A nanobody against an archaeal Roadblock/LAMTOR2 domain

A single threonine, near the end of a target helix, touches all three binding loops (CDRs) of the starting nanobody. Around it lie a strand, some hydrophobic side chains and a cluster of acidic residues. The target is a Roadblock/LAMTOR2 domain-containing protein from Archaea, and the sequence may be just one domain of it.

Target sequence: MQFGSDLGITNDDIEKISPQITFITSNADIEAIALVSQEGYQIAFSALPQYQVDGDQFCGLASALLMTGRSTIQTLFQEDLSEIIVRAQDGYIVITNAGRLVIVCAGTEIDTLMKTVKVTRIAAKNLFKIFEGR

Starting nanobody: EVQLVESGGGLVQTGGSLRLSCTASGSIFSFNSMGWYRQVPGTQYELVAGITRRGSTQYEDSVKGRFTISRDNAKNTLYLQMNSLKPEDTGMYYCAGFSLDSFPHSWGQGTQVTVSS

In silico complex, binder last:
Amino acid sequence: MQFGSDLGITNDDIEKISPQITFITSNADIEAIALVSQEGYQIAFSALPQYQVDGDQFCGLASALLMTGRSTIQTLFQEDLSEIIVRAQDGYIVITNAGRLVIVCAGTEIDTLMKTVKVTRIAAKNLFKIFEGR
Amino acid sequence: EVQLVESGGGLVQTGGSLRLSCTASGSIFSFNSMGWYRQVPGTQYELVAGITRRGSTQYEDSVKGRFTISRDNAKNTLYLQMNSLKPEDTGMYYCAGFSLDSFPHSWGQGTQVTVSS
Repeated sequence: MQFGSDLGITNDDIEKISPQITFITSNADIEAIALVSQEGYQIAFSALPQYQVDGDQFCGLASALLMTGRSTIQTLFQEDLSEIIVRAQDGYIVITNAGRLVIVCAGTEIDTLMKTVKVTRIAAKNLFKIFEGR
Repeated sequence: EVQLVESGGGLVQTGGSLRLSCTASGSIFSFNSMGWYRQVPGTQYELVAGITRRGSTQYEDSVKGRFTISRDNAKNTLYLQMNSLKPEDTGMYYCAGFSLDSFPHSWGQGTQVTVSS
């Protein structure tokens, strides 16, 4: 996974982020993962070769969901967004707020959705702790 | 940094069979998926068969029913059983391993398959 550094992500930040990404990819049966800024800009993207969507398209779709979901939760509950889950019969996307950044995971094996949600929550919690002072 | 080495290619008559092997220098569980690719002259590599870590398989339409991807985790080896070979299957076949958290992906050097009429 390659990181863009033009969004204020330093090499020290990458060293702290990378173990959490490895945790997700080792413990979840996903086919694509992205990191985006809270504004939805792509920080990093990786996908298995059969995925037909490039990083700009993947992150753009995730950003649209993120902005709408955040607005919805703030309007209805005056709370920060925690996660978005969109599922189909044979596909899903999980968008999880990790504070400094947002984690986006996608897969096609729907029976792995809950495992992906749980694994991503653990990684997001760890990233919140690591970057608590922003 | 897992290295992949293909073997088992060669010359075979139409209707014949070959079994390709791909041996990894490390655990194949480190990959989120693996696959066999072939190079069509003048184009990019084509996925022939793929297998995810969970074991789900995918095949190119032209090889369905003739080719079978499998793996032996204890030997860190990926296989492609190629039956009912056709001249159109001629090409350089590559083993590849894909990890979502690593870049670049791992590729072998390839093994030649030639199917004579």

Every structure and binding outcome here is computed, not measured. Residues are numbered sequentially along each chain, without an antibody numbering scheme. Each mutant is made from, and compared with, the best nanobody so far, called the incumbent.

1. T57I replaces a CDR2 threonine that has no lasting contact with the target. Predicted affinity is about the same, and the starting design remains the incumbent. Isoleucine makes no lasting contact either, which probably explains why its hydrophobicity adds nothing.

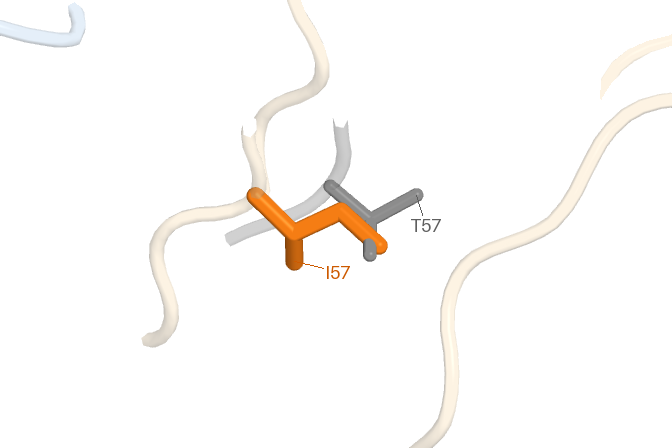
T57I, with the old side chain gray and the new one orange; target residues, blue in these close-ups, are too distant to appear here. The close-ups each come from a single predicted structure, whose polar contacts are dashed; only those that persist from model to model count as bonds in the text.

2. L100Q changes a CDR3 leucine that rests against target T25, I30, E31, S46, A47 and L48, and whose backbone hydrogen-bonds to S46. Predicted binding is far weaker. No reliable bound arrangement emerges, and the likely reason is that a polar amide is a poor replacement for a hydrocarbon tucked between helix and strand.

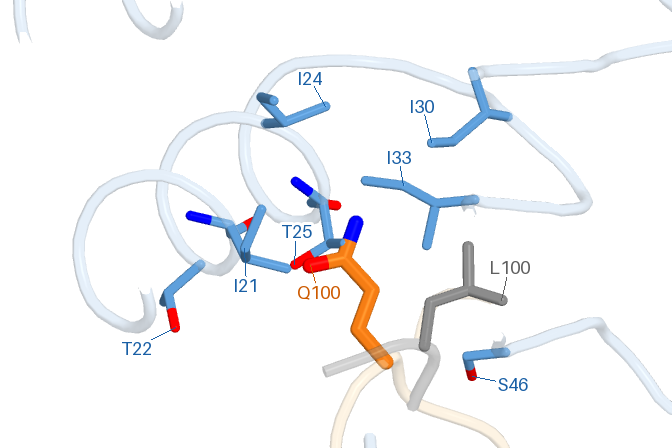
L100Q, overlaid on the earlier design's pose, with target I21, T22, I24, T25, I30, I33 and S46.

3. R53L replaces a CDR2 arginine that hydrogen-bonds to the backbone of target T25 and S26 and lies against S26. The mutant comes out far behind in the prediction and cannot be placed with confidence. Helix ends commonly expose backbone carbonyls, and leucine's inability to donate hydrogen bonds to them may account for the loss.

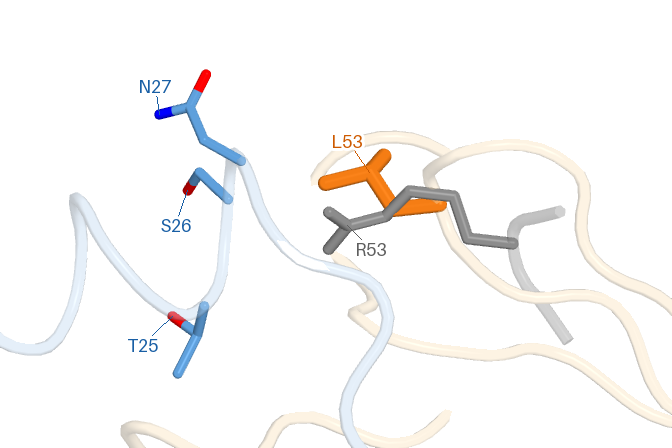
R53L beside target T25, S26 and N27.

4. N32L alters a CDR1 asparagine that hydrogen-bonds to the backbone of target T25 and touches target L48. Computed binding goes down sharply. The new contacts are uncertain, but leucine is similar in size and has no polar group, which points to the missing hydrogen bond.

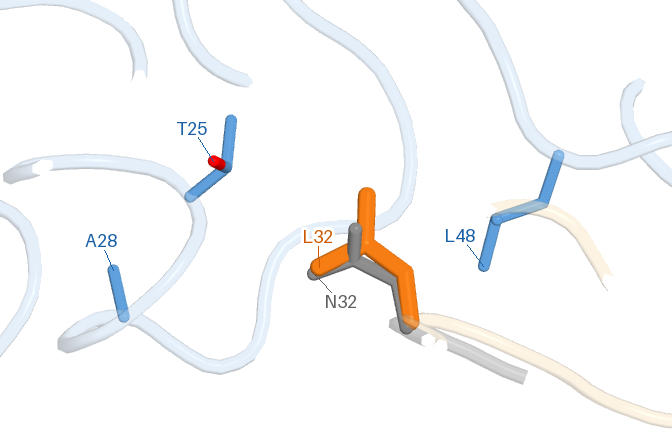
N32L, overlaid on the earlier design's pose, with target T25, A28 and L48.

5. R53S puts a small polar residue in place of the arginine that bonds to the backbone of target T25 and S26. This is expected to reduce affinity greatly, and it yields no dependable model of the complex. Serine can donate a hydrogen bond, so, taken with R53L, the result suggests that reach or positive charge also matters.

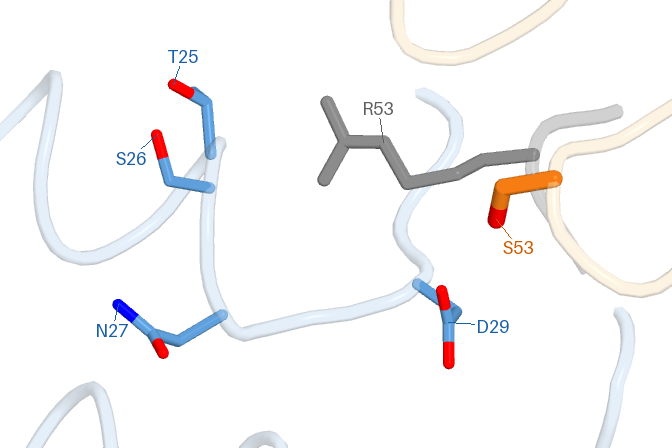
R53S, overlaid on the earlier design's pose, with target T25, S26, N27 and D29.

6. P104Q replaces a CDR3 proline that has no persistent target contact. Predicted affinity is higher, and the mutant becomes the incumbent. Glutamine also stays off the target, but its neighbors shift: binder F98 now lies against target A47 and L48, and binder F103 against target S46, while binder L100 loses touch with target E31. Removing the proline's constraint may let the loop settle along the strand.

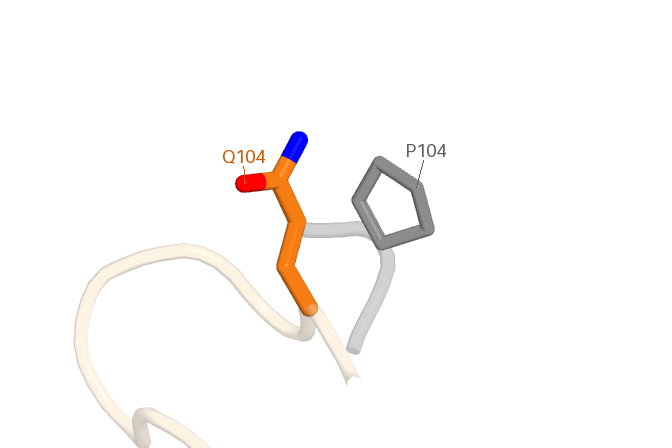
P104Q, with no target residue near enough to be drawn.

7. N32Q lengthens by one methylene the CDR1 side chain that bonds to the backbone of target T25. Predicted binding is much weaker, with no trustworthy placement on the target. Since neither leucine nor a longer amide serves, the position appears to need both asparagine's polarity and its length.

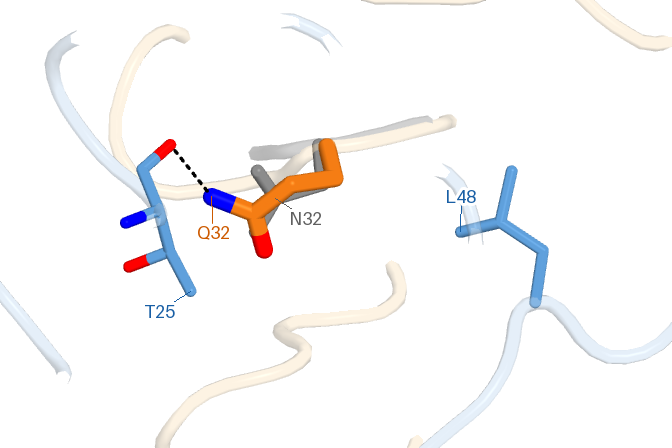
N32Q beside target T25 and L48.

8. L100S shrinks the CDR3 leucine, which in the incumbent touches target T25, I30, S46, A47 and L48 and keeps its backbone bond to S46. Computed binding falls steeply, and the bound geometry is unresolved. Serine, like glutamine, presumably lacks the nonpolar bulk that this spot favors.

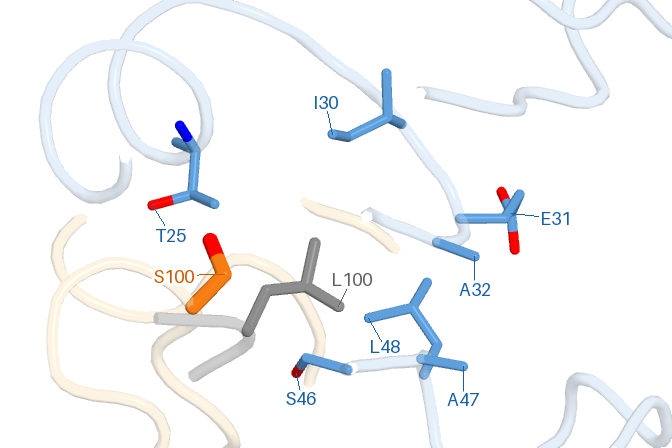
L100S, overlaid on the earlier design's pose, with target T25, I30, E31, A32, S46, A47 and L48.

9. R54Y replaces a CDR2 arginine that forms salt bridges with target E109 and D111 and leans on D29, E109 and T112. Predicted affinity is far lower. No convincing complex is available to inspect, but a rigid aromatic ring may fit badly among these acidic loops while offering no charge in compensation.

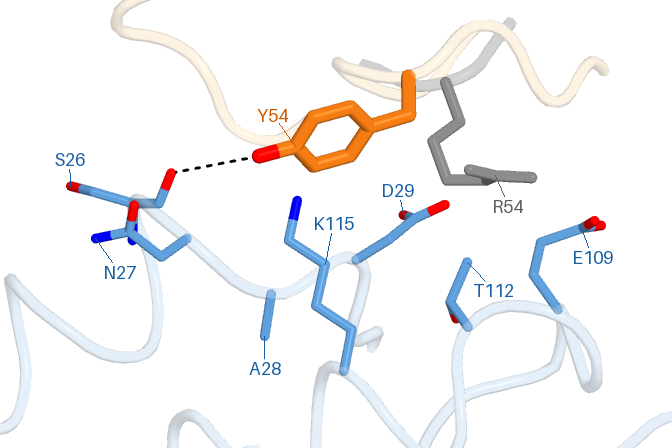
R54Y with target S26, N27, A28, D29, E109, T112 and K115.

10. S56E changes a CDR2 serine that only grazes target E109. The mutant comes out behind in the prediction. The glutamate hydrogen-bonds to target T108 and presses against E109, while binder R54 loses its packing against E109. The new negative charge also sits close to target E31 and E109, and repulsion probably outweighs the added contacts.

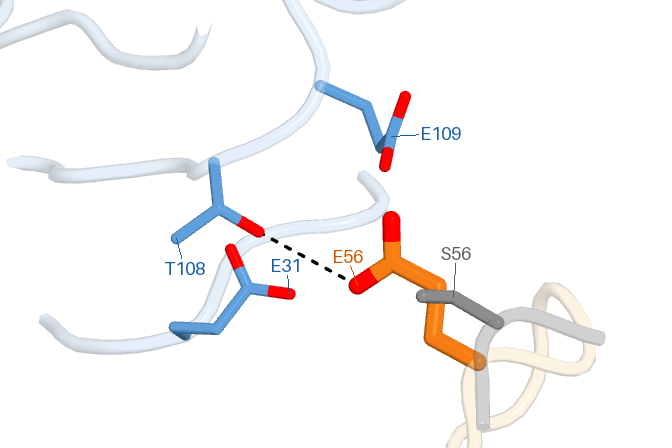
S56E beside target E31, T108 and E109.

11. R54E reverses the charge of the CDR2 arginine paired with target E109 and D111. Computed binding goes down by a large margin, and no bound arrangement is well supported. A carboxylate here would face target D29, E109 and D111, making repulsion the likely cause.

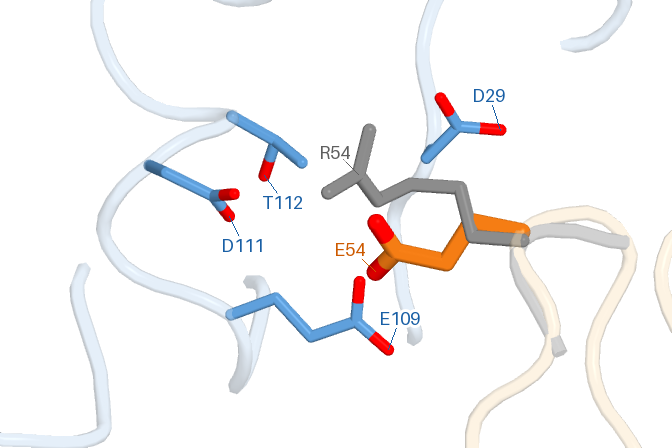
R54E, overlaid on the earlier design's pose, with target D29, E109, D111 and T112.

12. S56R puts arginine in place of the serine that brushes target E109. Predicted binding is stronger, and the substitution joins P104Q in the incumbent. The arginine hydrogen-bonds to target T108. Glutamate reaches the same partner with the opposite outcome, so the difference plausibly lies in bringing positive charge to an acidic surface.

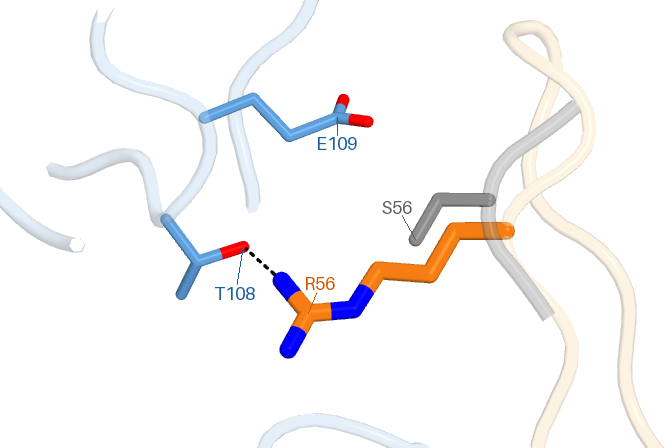
S56R beside target T108 and E109.

13. R54G+Q58S+F103N+Q104A changes two loops at once. In CDR2, R54 holds salt bridges to target E109 and D111, and Q58 rests on target Q50. In CDR3, F103 touches target S46, and Q104 has no steady partner. The combination is expected to enhance affinity, and all four substitutions are carried forward. Binder N103 keeps the contact with target S46 and adds a hydrogen bond to it, while A104 stays off the target. Binder G54 only skims target D29 and E109, binder S58 hardly reaches target Q50, and binder D101 no longer rests on target T25. The new hydrogen bond may help, and glycine may avoid the strain or repulsion of tyrosine and glutamate, but no substitution can be credited alone. In this combination, the R54 salt bridges are dispensable.

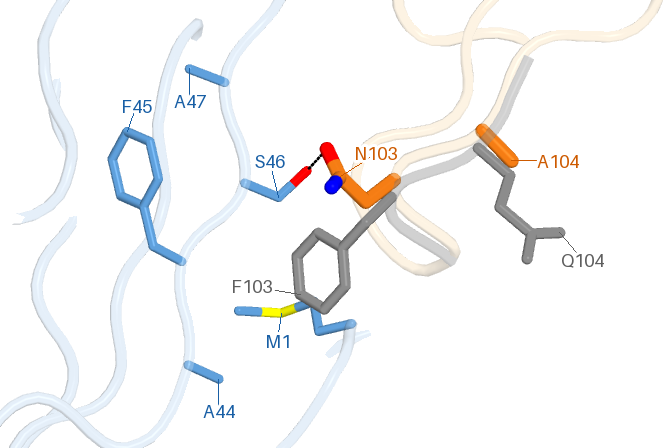
F103N+Q104A with target M1, A44, F45, S46 and A47.

14. F29L exchanges a CDR1 phenylalanine that makes no regular contact with the target. Computed binding is essentially unchanged, and the incumbent stays. Leucine likewise finds no partner, so this position seems to contribute little to recognition.

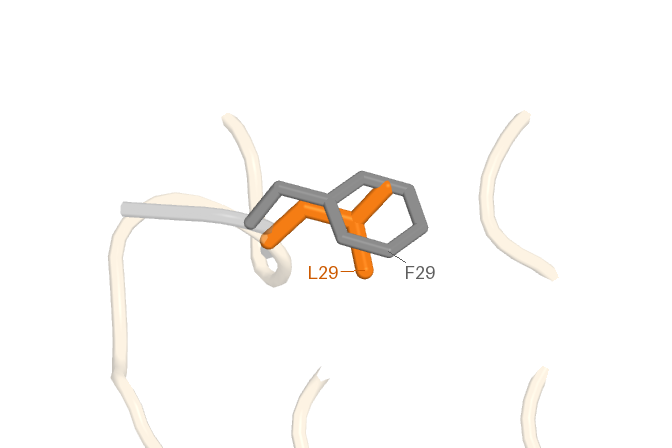
F29L, with no target residue close enough to be shown.

15. M34V shortens a CDR1 methionine that also lacks a stable target contact. The mutant comes out about level in the prediction and is not kept. Valine stays off the target, but binder R53 trades its hydrogen bond to the backbone of target A28 for one to that of S26, and loses a salt bridge with target D29. The arginine may have more than one comparable way to engage the helix end.

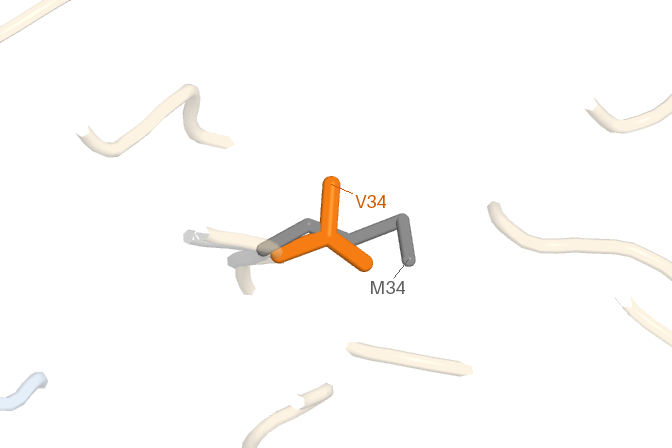
M34V, with no target residue within drawing range.

The best design overall is mutant 13, which differs from the start by R54G+S56R+Q58S+F103N+P104A. Its predicted binding is far stronger than that of the starting nanobody, and its interface is modelled with confidence.

Final nanobody: EVQLVESGGGLVQTGGSLRLSCTASGSIFSFNSMGWYRQVPGTQYELVAGITRGGRTSYEDSVKGRFTISRDNAKNTLYLQMNSLKPEDTGMYYCAGFSLDSNAHSWGQGTQVTVSS

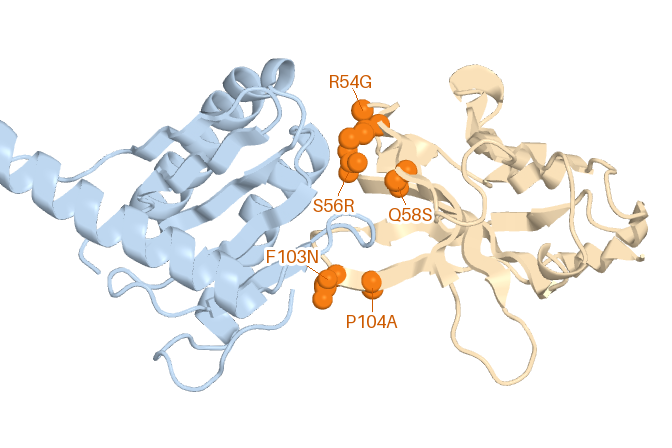
The whole final complex, with the target pale blue, the binder pale orange and the side chains that differ from the start as orange spheres.

The predictions favor a binder that combines a hydrophobic anchor with precise polar contacts at the helix end. Binder L100 lies among target T25, I30 and S46 to L48, and both polar replacements sharply lower predicted affinity. Binder N32 supplies a short amide to the backbone of target T25. Binder R53 supplies a long, positive side chain that bonds to the backbone of target T25 and A28 and pairs with D29. Neither position tolerates the alternatives tried.

Along the target strand and the loop after it, the favored design lays binder F98 against A47, L48 and P49, and hydrogen-bonds binder N103 to S46. Position 104 appears to be better without proline. Binder S33 touches target L48, framework L47 meets target P49 and Q50, and binder D101 hydrogen-bonds to target M1 and T22, though no mutant tests these three residues or F98.

At the acidic patch, the predictions favor arginine at binder position 56, which in the final complex bonds to target T108 and forms a salt bridge with E31. They accept arginine at 54, or glycine alongside its companion substitutions, and they disfavor tyrosine at 54 and glutamate at either position.